A tyrosine on a loop is the landmark of this site on the IrrE N-terminal-like domain-containing protein from Listeria. The rest of the site is largely a stretch of aliphatic side chains on strands, bordered by charged residues.

The target sequence, which may be one domain of the protein: MYEKLVAKYQDEVTIREEKMPYKLPGLYLNGIILINKNQSSIEKGCVLAEELMHYKYTVGNITKQVTIMDKKQELFARRKGYEAMVPLEDIITCFYLGLREYFEVADFLEVTEEFLRNTVTHYAEKYGPMYDYGGYLINFGSSIDVYKKF

The starting design, a 74-residue minibinder: PSAERRAALRATFREFLDHLPELQEKIARQLAEMDPGLTPGEVQAHAAEIGEYIRDVMNRLLAELREEDRRDAQ

Structure prediction before any mutation:
């Protein structure tokens, strides 16, 4: 949720909603996060989560911390944003609630369907298409499936 | 923010302004990679637009820090 992230981090980092050029969704500028105000609350939440990962995990001098970070560091920060907004525990919760379709899961987690699909792709790349998590087998395929092993 | 945090932010904003040409060049390279349909001229125009936006943001934030300093002195 966008408002919860703002409340949590506003004392550590400057967060601003602005009309942005080139239709950028957001911009990280070492200790400053700019969010395009022409987005839904759900979209802003996803963008903010990703930009906060730049803040938390990006290192280097200021010329390295605008949109041009080490590609490895930028990818790492983006992937941590996916995991922060869509933890594996929440995927298991969606299974118990009977939420199966991407649009249902995305609505419950208050993220965009695009963000959720990117998160699932991330988990599939990190763990493979089938992953054993705490006695549950999670399928990161064209649909999200969870199987209890016992 | 505290007076120490405002001083750190002011230094950061000034550093962005001092390095803006280098930052704009890096933004141009990222735009070209992210959107291969852009011509070189379009890349440069968008990078310049973003660079000027960053300049405006830094100047606005510096003005806000000046105002906060003024309020704390009262």

All structures here are computed, and each change in binding is a model's assessment of the variant's interface, with nothing measured.

The binder engages the target with two helices. Helix 1 runs across target L29, I62, V66 and I68, helix 2 covers target P21, L27 and L34, and the connecting loop meets the tyrosine, target Y22. Each mutant is made from the template, the best design up to that point, and all substitutions are in the binder.

F16L replaces a helix 1 phenylalanine that rests on target L29, N30, I62 and V66. The substitution is predicted to improve binding and enters the template. Leucine keeps only target L29 and I62, so a smaller aliphatic side chain may fit here more comfortably than the ring, despite touching less.

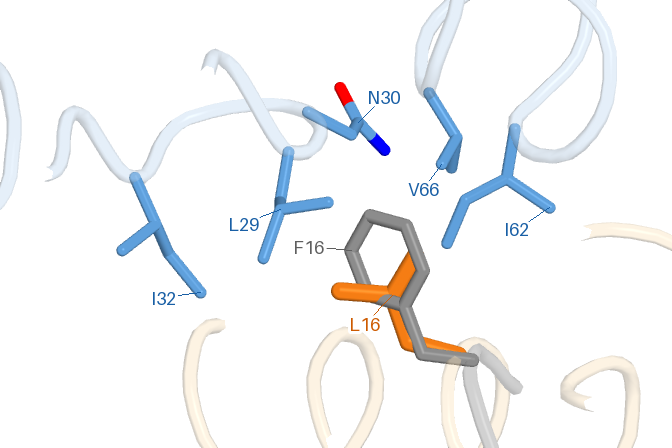
F16L beside target L29, N30, I32, I62 and V66, with the old side chain gray, the new one orange and target residues blue. These views use one predicted model apiece and draw its polar contacts as dashes; the text goes by what most predictions agree on, which may be fewer bonds.

Q30I and L31F alter neighbors on helix 1, where the glutamine lies against target T67 and I68 and the leucine against target Y22. Predicted binding is reduced, and the template stands. Neither new residue holds a steady contact, while binder L38 leaves target Y22 and binder I50 leaves target L24. Shape seems to matter more than added hydrophobicity, though either substitution could be responsible.

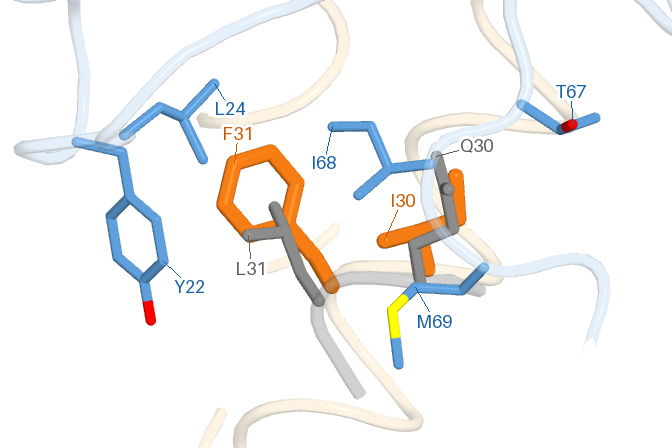
Q30I and L31F with target Y22, L24, T67, I68 and M69.

D35A removes the loop aspartate that hydrogen-bonds to target Y22. Predicted binding is essentially unchanged, so the aspartate stays. Alanine only grazes the tyrosine, and binder M34 picks up target I68 and M69. The hydrogen bond may be worth little, or the new packing may offset its loss.

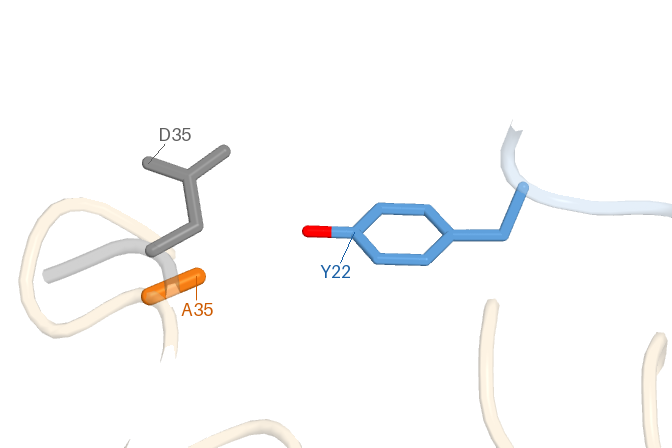
D35A next to target Y22.

D35N and L38K change the same aspartate along with a loop leucine that leans on target Y22. This mutant is predicted to impair binding and is set aside. Both positions lose steady contact with the target, and binder I50 comes off target P21. Since alanine is tolerated at 35, trading the leucine for a charge is the likelier cause, although it is not tested alone.

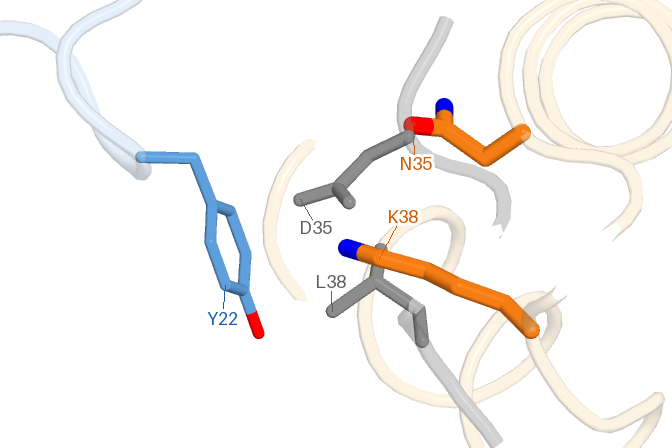
D35N and L38K around target Y22.

On helix 2, L61H replaces a leucine touching target R16 and I32. Predicted binding stays about level, and the template keeps leucine. Histidine contacts target T14 and I32 and hydrogen-bonds to target R16. Gains and losses elsewhere appear to balance: binder Y53 gains a hydrogen bond to target E18, for example, while binder M58 loses target I32.

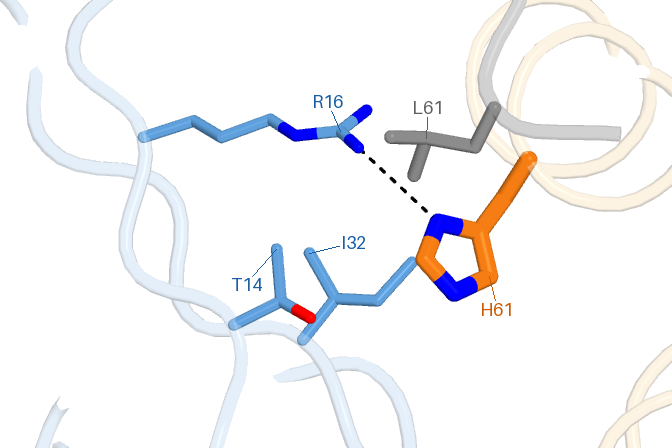
L61H among target T14, R16 and I32.

L23I and V57L change one residue on each helix, the leucine contacting target V66 and the valine target L34. Predicted binding is improved, and both are carried forward. Binder I23 reaches target T63 as well as V66, while L57 keeps the same partner. Binder K26 gains a hydrogen bond to the target V66 backbone, and binder L31 and M34 settle on target I68. This suggests a better seated helix 1, without isolating either substitution.

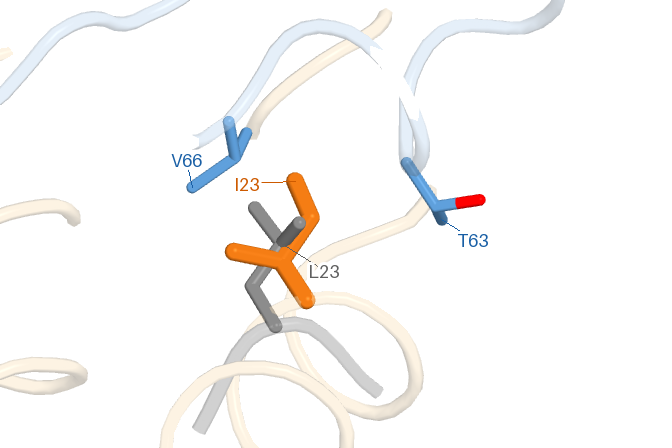
L23I with target T63 and V66.

D35P and E64Y replace the loop aspartate, now only brushing target Y22, and a helix 2 glutamate salt-bridged to target R16. The pair is predicted to destabilize the complex and is not kept. Neither new side chain finds a lasting partner, and binder R5, I27 and M34 each lose a contact. The missing charge pair, a loop constrained by proline, or both could account for this.

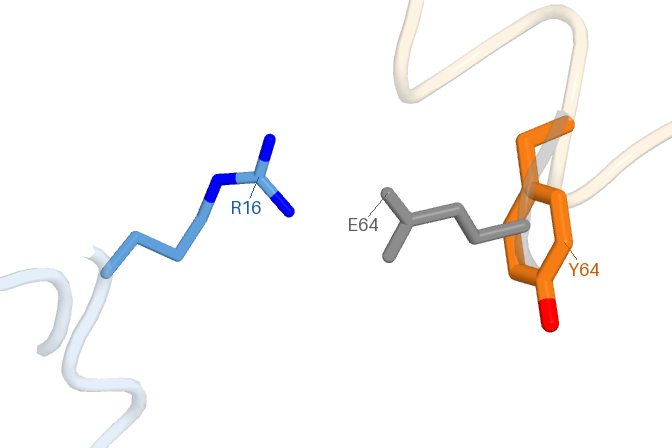
E64Y opposite target R16.

E15W and I27Y put aromatics on helix 1, where the glutamate touches target I62 and the isoleucine sits on target V66 and I68. Predicted binding is greatly reduced, and the template remains as it is. The mutant cannot be placed reliably on the target, so there are no new contacts to read. Crowding by the large rings is a plausible cause.

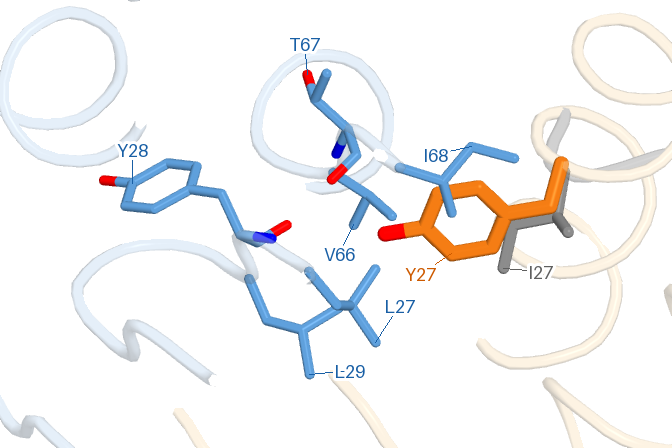
I27Y, laid onto the template's pose, with target L27, Y28, L29, V66, T67 and I68.

L16F returns phenylalanine to a position where leucine now touches only target I62. The reversal is predicted to impair binding, so leucine stays. The ring regains target L29, N30 and V66, but binder T12 loses target N30 and binder M58 loses target I32. As in the earlier comparison, its bulk may compromise the overall fit.

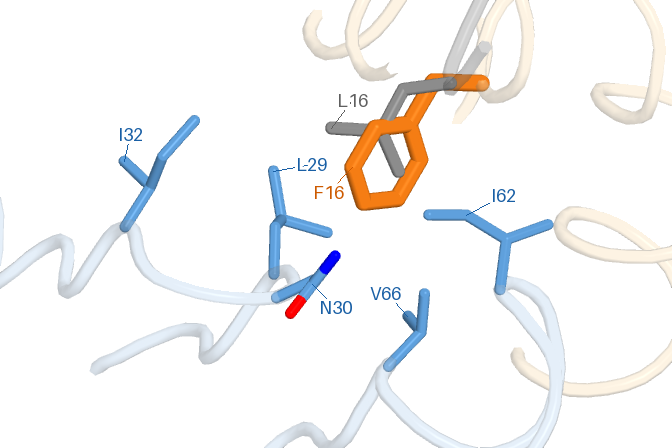
L16F amid target L29, N30, I32, I62 and V66.

L16I exchanges that leucine, still on target I62, for its isomer. Predicted binding hardly moves, and the substitution is not adopted. Isoleucine makes the same contact while a few others shift elsewhere, suggesting that size matters more here than branching.

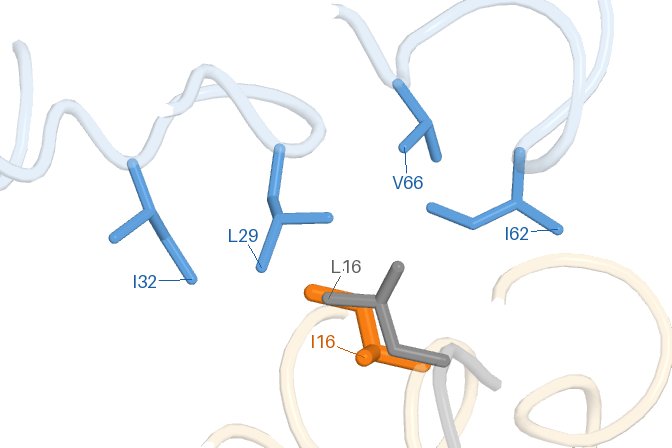
L16I with target L29, I32, I62 and V66.

H46W enlarges a helix 2 histidine that lies against target Y22. The mutant is predicted to bind about as well as the template, which keeps histidine. Tryptophan stays on the tyrosine, and binder L38 takes over from binder I50 in touching it. There seems to be room for a larger ring but little to gain from one.

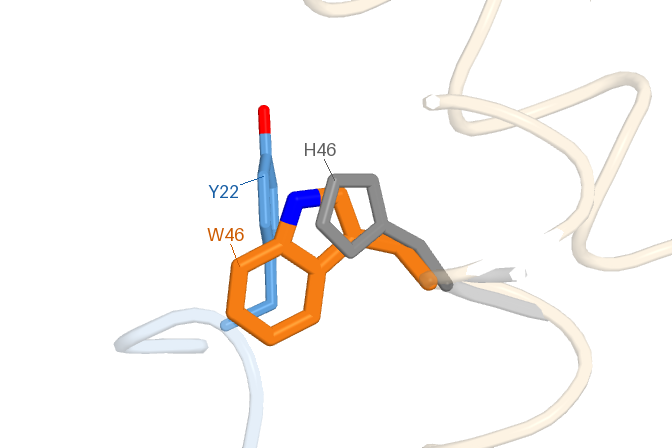
H46W against target Y22.

K26V removes a helix 1 lysine that hydrogen-bonds to the backbone of target T63 and V66. It is predicted to stabilize the complex and joins the template. Valine makes only light contact with those residues, and binder Q30 now bonds to the target V66 backbone. The contacts do not readily explain the gain, though avoiding the confinement of a flexible, charged side chain may help.

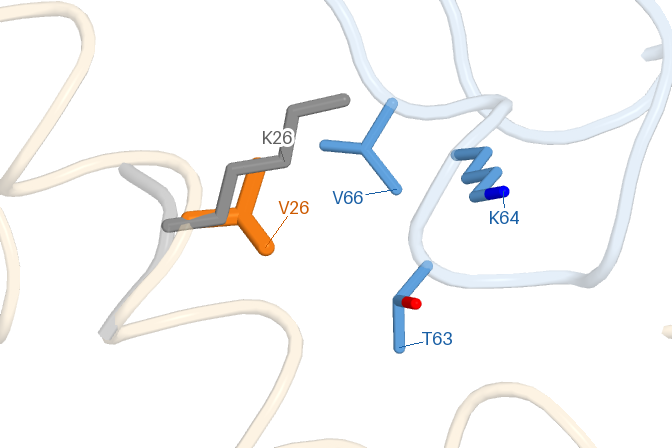
K26V near target T63, K64 and V66.

Y53F and L57V both lie on helix 2, with the tyrosine over target E18, P21 and L34 and the leucine on target L34. Together they are predicted to improve binding, and the mutant becomes the template, restoring the original valine. Binder F53 adds target M20, V57 adds target E18, and D35 again hydrogen-bonds to target Y22. Trimming both side chains may let the helix sit more snugly, but their contributions cannot be separated.

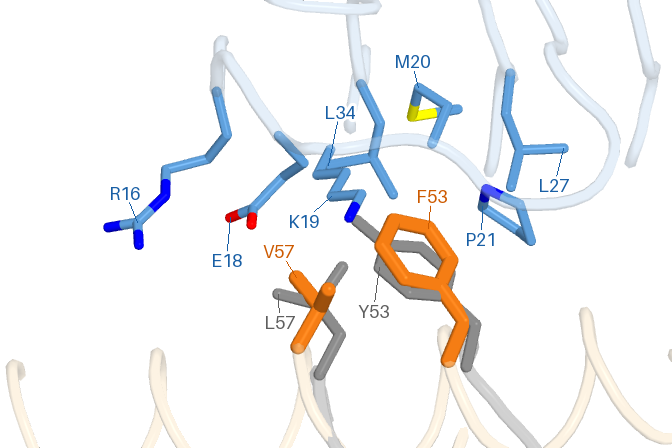
Y53F and L57V with target R16, E18, K19, M20, P21, L27 and L34.

E49Q neutralizes a helix 2 glutamate resting on target P21. There is no appreciable change in predicted binding, and glutamate is retained. Glutamine hydrogen-bonds to target Y22, while binder L31 and D35 lose their hold on that ring. One set of tyrosine contacts apparently replaces another.

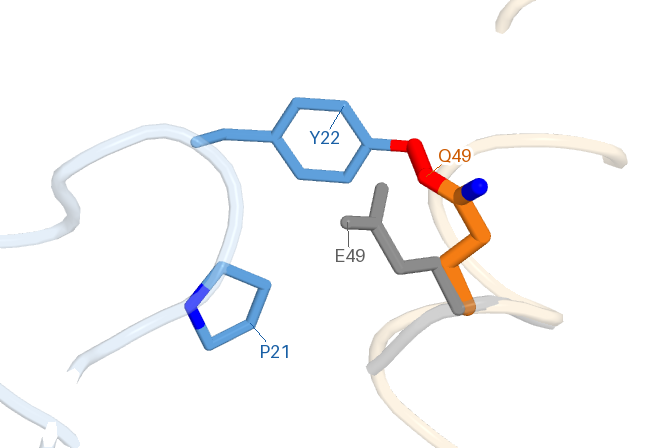
E49Q beside target P21 and Y22.

M34D and F53V replace a helix 1 methionine touching target Y22, I68 and D70 and the ring covering target E18, M20, P21 and L34. Predicted binding is about the same, and neither is carried forward. Aspartate forms a salt bridge and a backbone hydrogen bond with target K71 but sits near the like charge of target D70. Valine gives up target M20 and L34. The new polar contacts may compensate for lost packing.

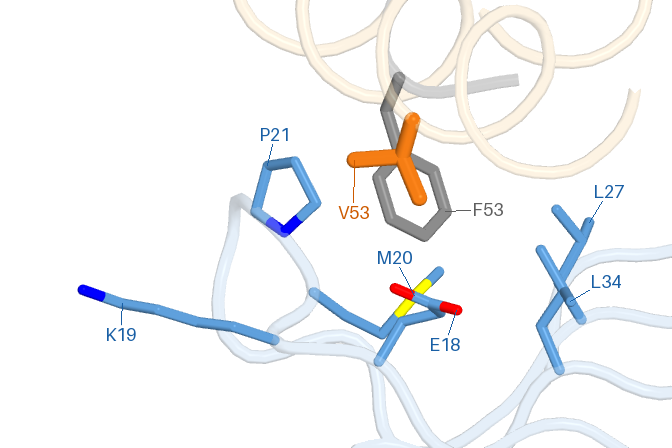
F53V with target E18, K19, M20, P21, L27 and L34.

I54E and E64M change a helix 2 isoleucine seated on target L27 and L29 and the glutamate paired with target R16. Predicted binding is reduced, leaving the template in place. Binder E54 still lies against both leucines, and methionine scarcely reaches the arginine. A carboxylate on a nonpolar patch and a broken salt bridge are both plausible costs.

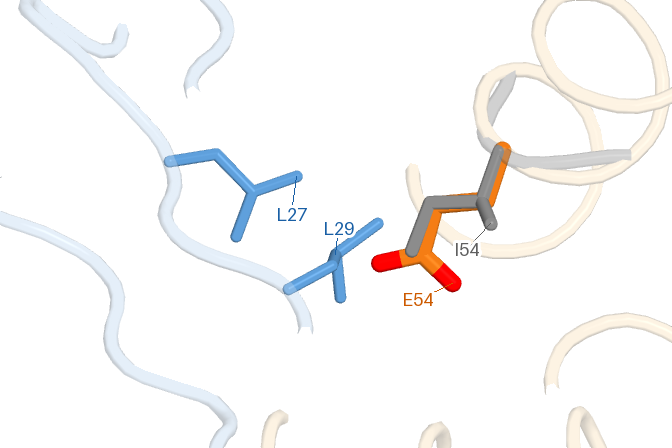
I54E over target L27 and L29.

L16I is tried on the current template, where leucine contacts target L29 and I62. Once more predicted binding is effectively unchanged, and leucine remains. Isoleucine keeps both partners, which binder I23 now touches too. The two isomers appear interchangeable here.

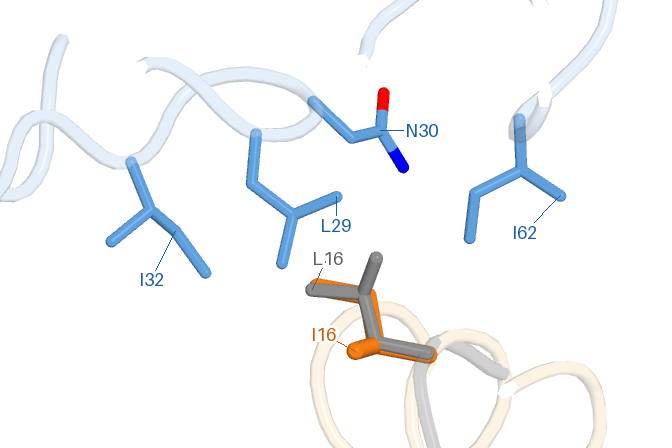
L16I alongside target L29, N30, I32 and I62.

I27Y and L31I replace the helix 1 isoleucine on target V66 and I68 and the leucine spanning target Y22 and I68. The combination is predicted to impair binding and is dropped. Tyrosine contacts target L27 instead, and binder I31 keeps only target Y22. Binder Q30 loses its bond to the target V66 backbone, and binder M34 leaves target I68 and D70. Both mutants containing I27Y fare worse, suggesting limited room there, although each carries a second substitution.

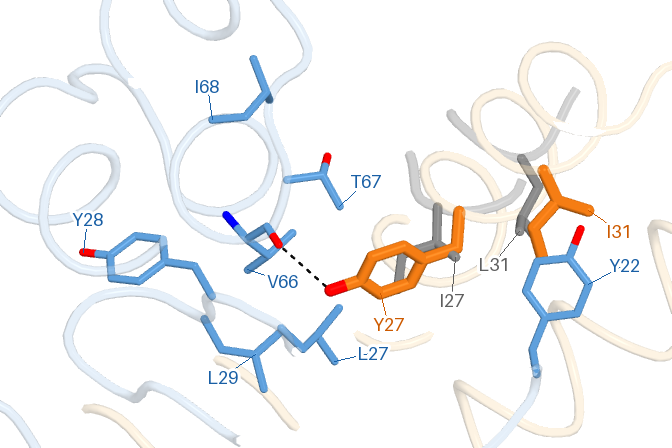
I27Y and L31I with target Y22, L27, Y28, L29, V66, T67 and I68.

The best design of the series carries F16L, L23I, K26V and Y53F. Its predicted binding is far better than that of the start, and its interface is modelled with confidence.

Its sequence: PSAERRAALRATFRELLDHLPEIQEVIARQLAEMDPGLTPGEVQAHAAEIGEFIRDVMNRLLAELREEDRRDAQ

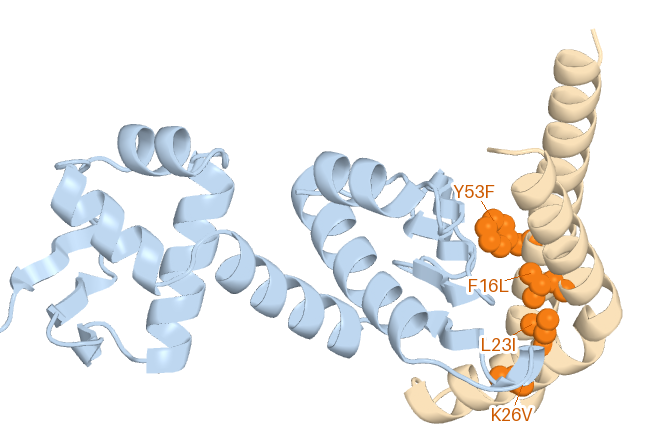
The whole final complex, with the target pale blue, the binder pale orange and the side chains that differ from the start as orange spheres.

For this target, the predictions favor compact aliphatic side chains along helix 1: leucine or isoleucine at 16 against target L29 and I62, and isoleucine at 23 and 27 with valine at 26 around target V66. Binder Q30 adds hydrogen bonds to the backbone of target V66 and I68, and binder L31 and M34 bridge target I68 and Y22. On helix 2, the favored arrangement has phenylalanine at 53 and valine at 57 over target E18 and L34, isoleucine at 54 on target L27 and L29, and complementary charges, with binder R60 facing target E18 and binder E64 facing target R16.

Binder positions 35, 46 and 49, near target Y22, each tolerate a substitution without predicted benefit. The clearest thing to avoid is phenylalanine at 16. On the weaker evidence of double mutants, the predictions also disfavor tyrosine at 27, reshaping 30 and 31, charges at the hydrophobic positions 38 and 54, and loss of the glutamate at 64.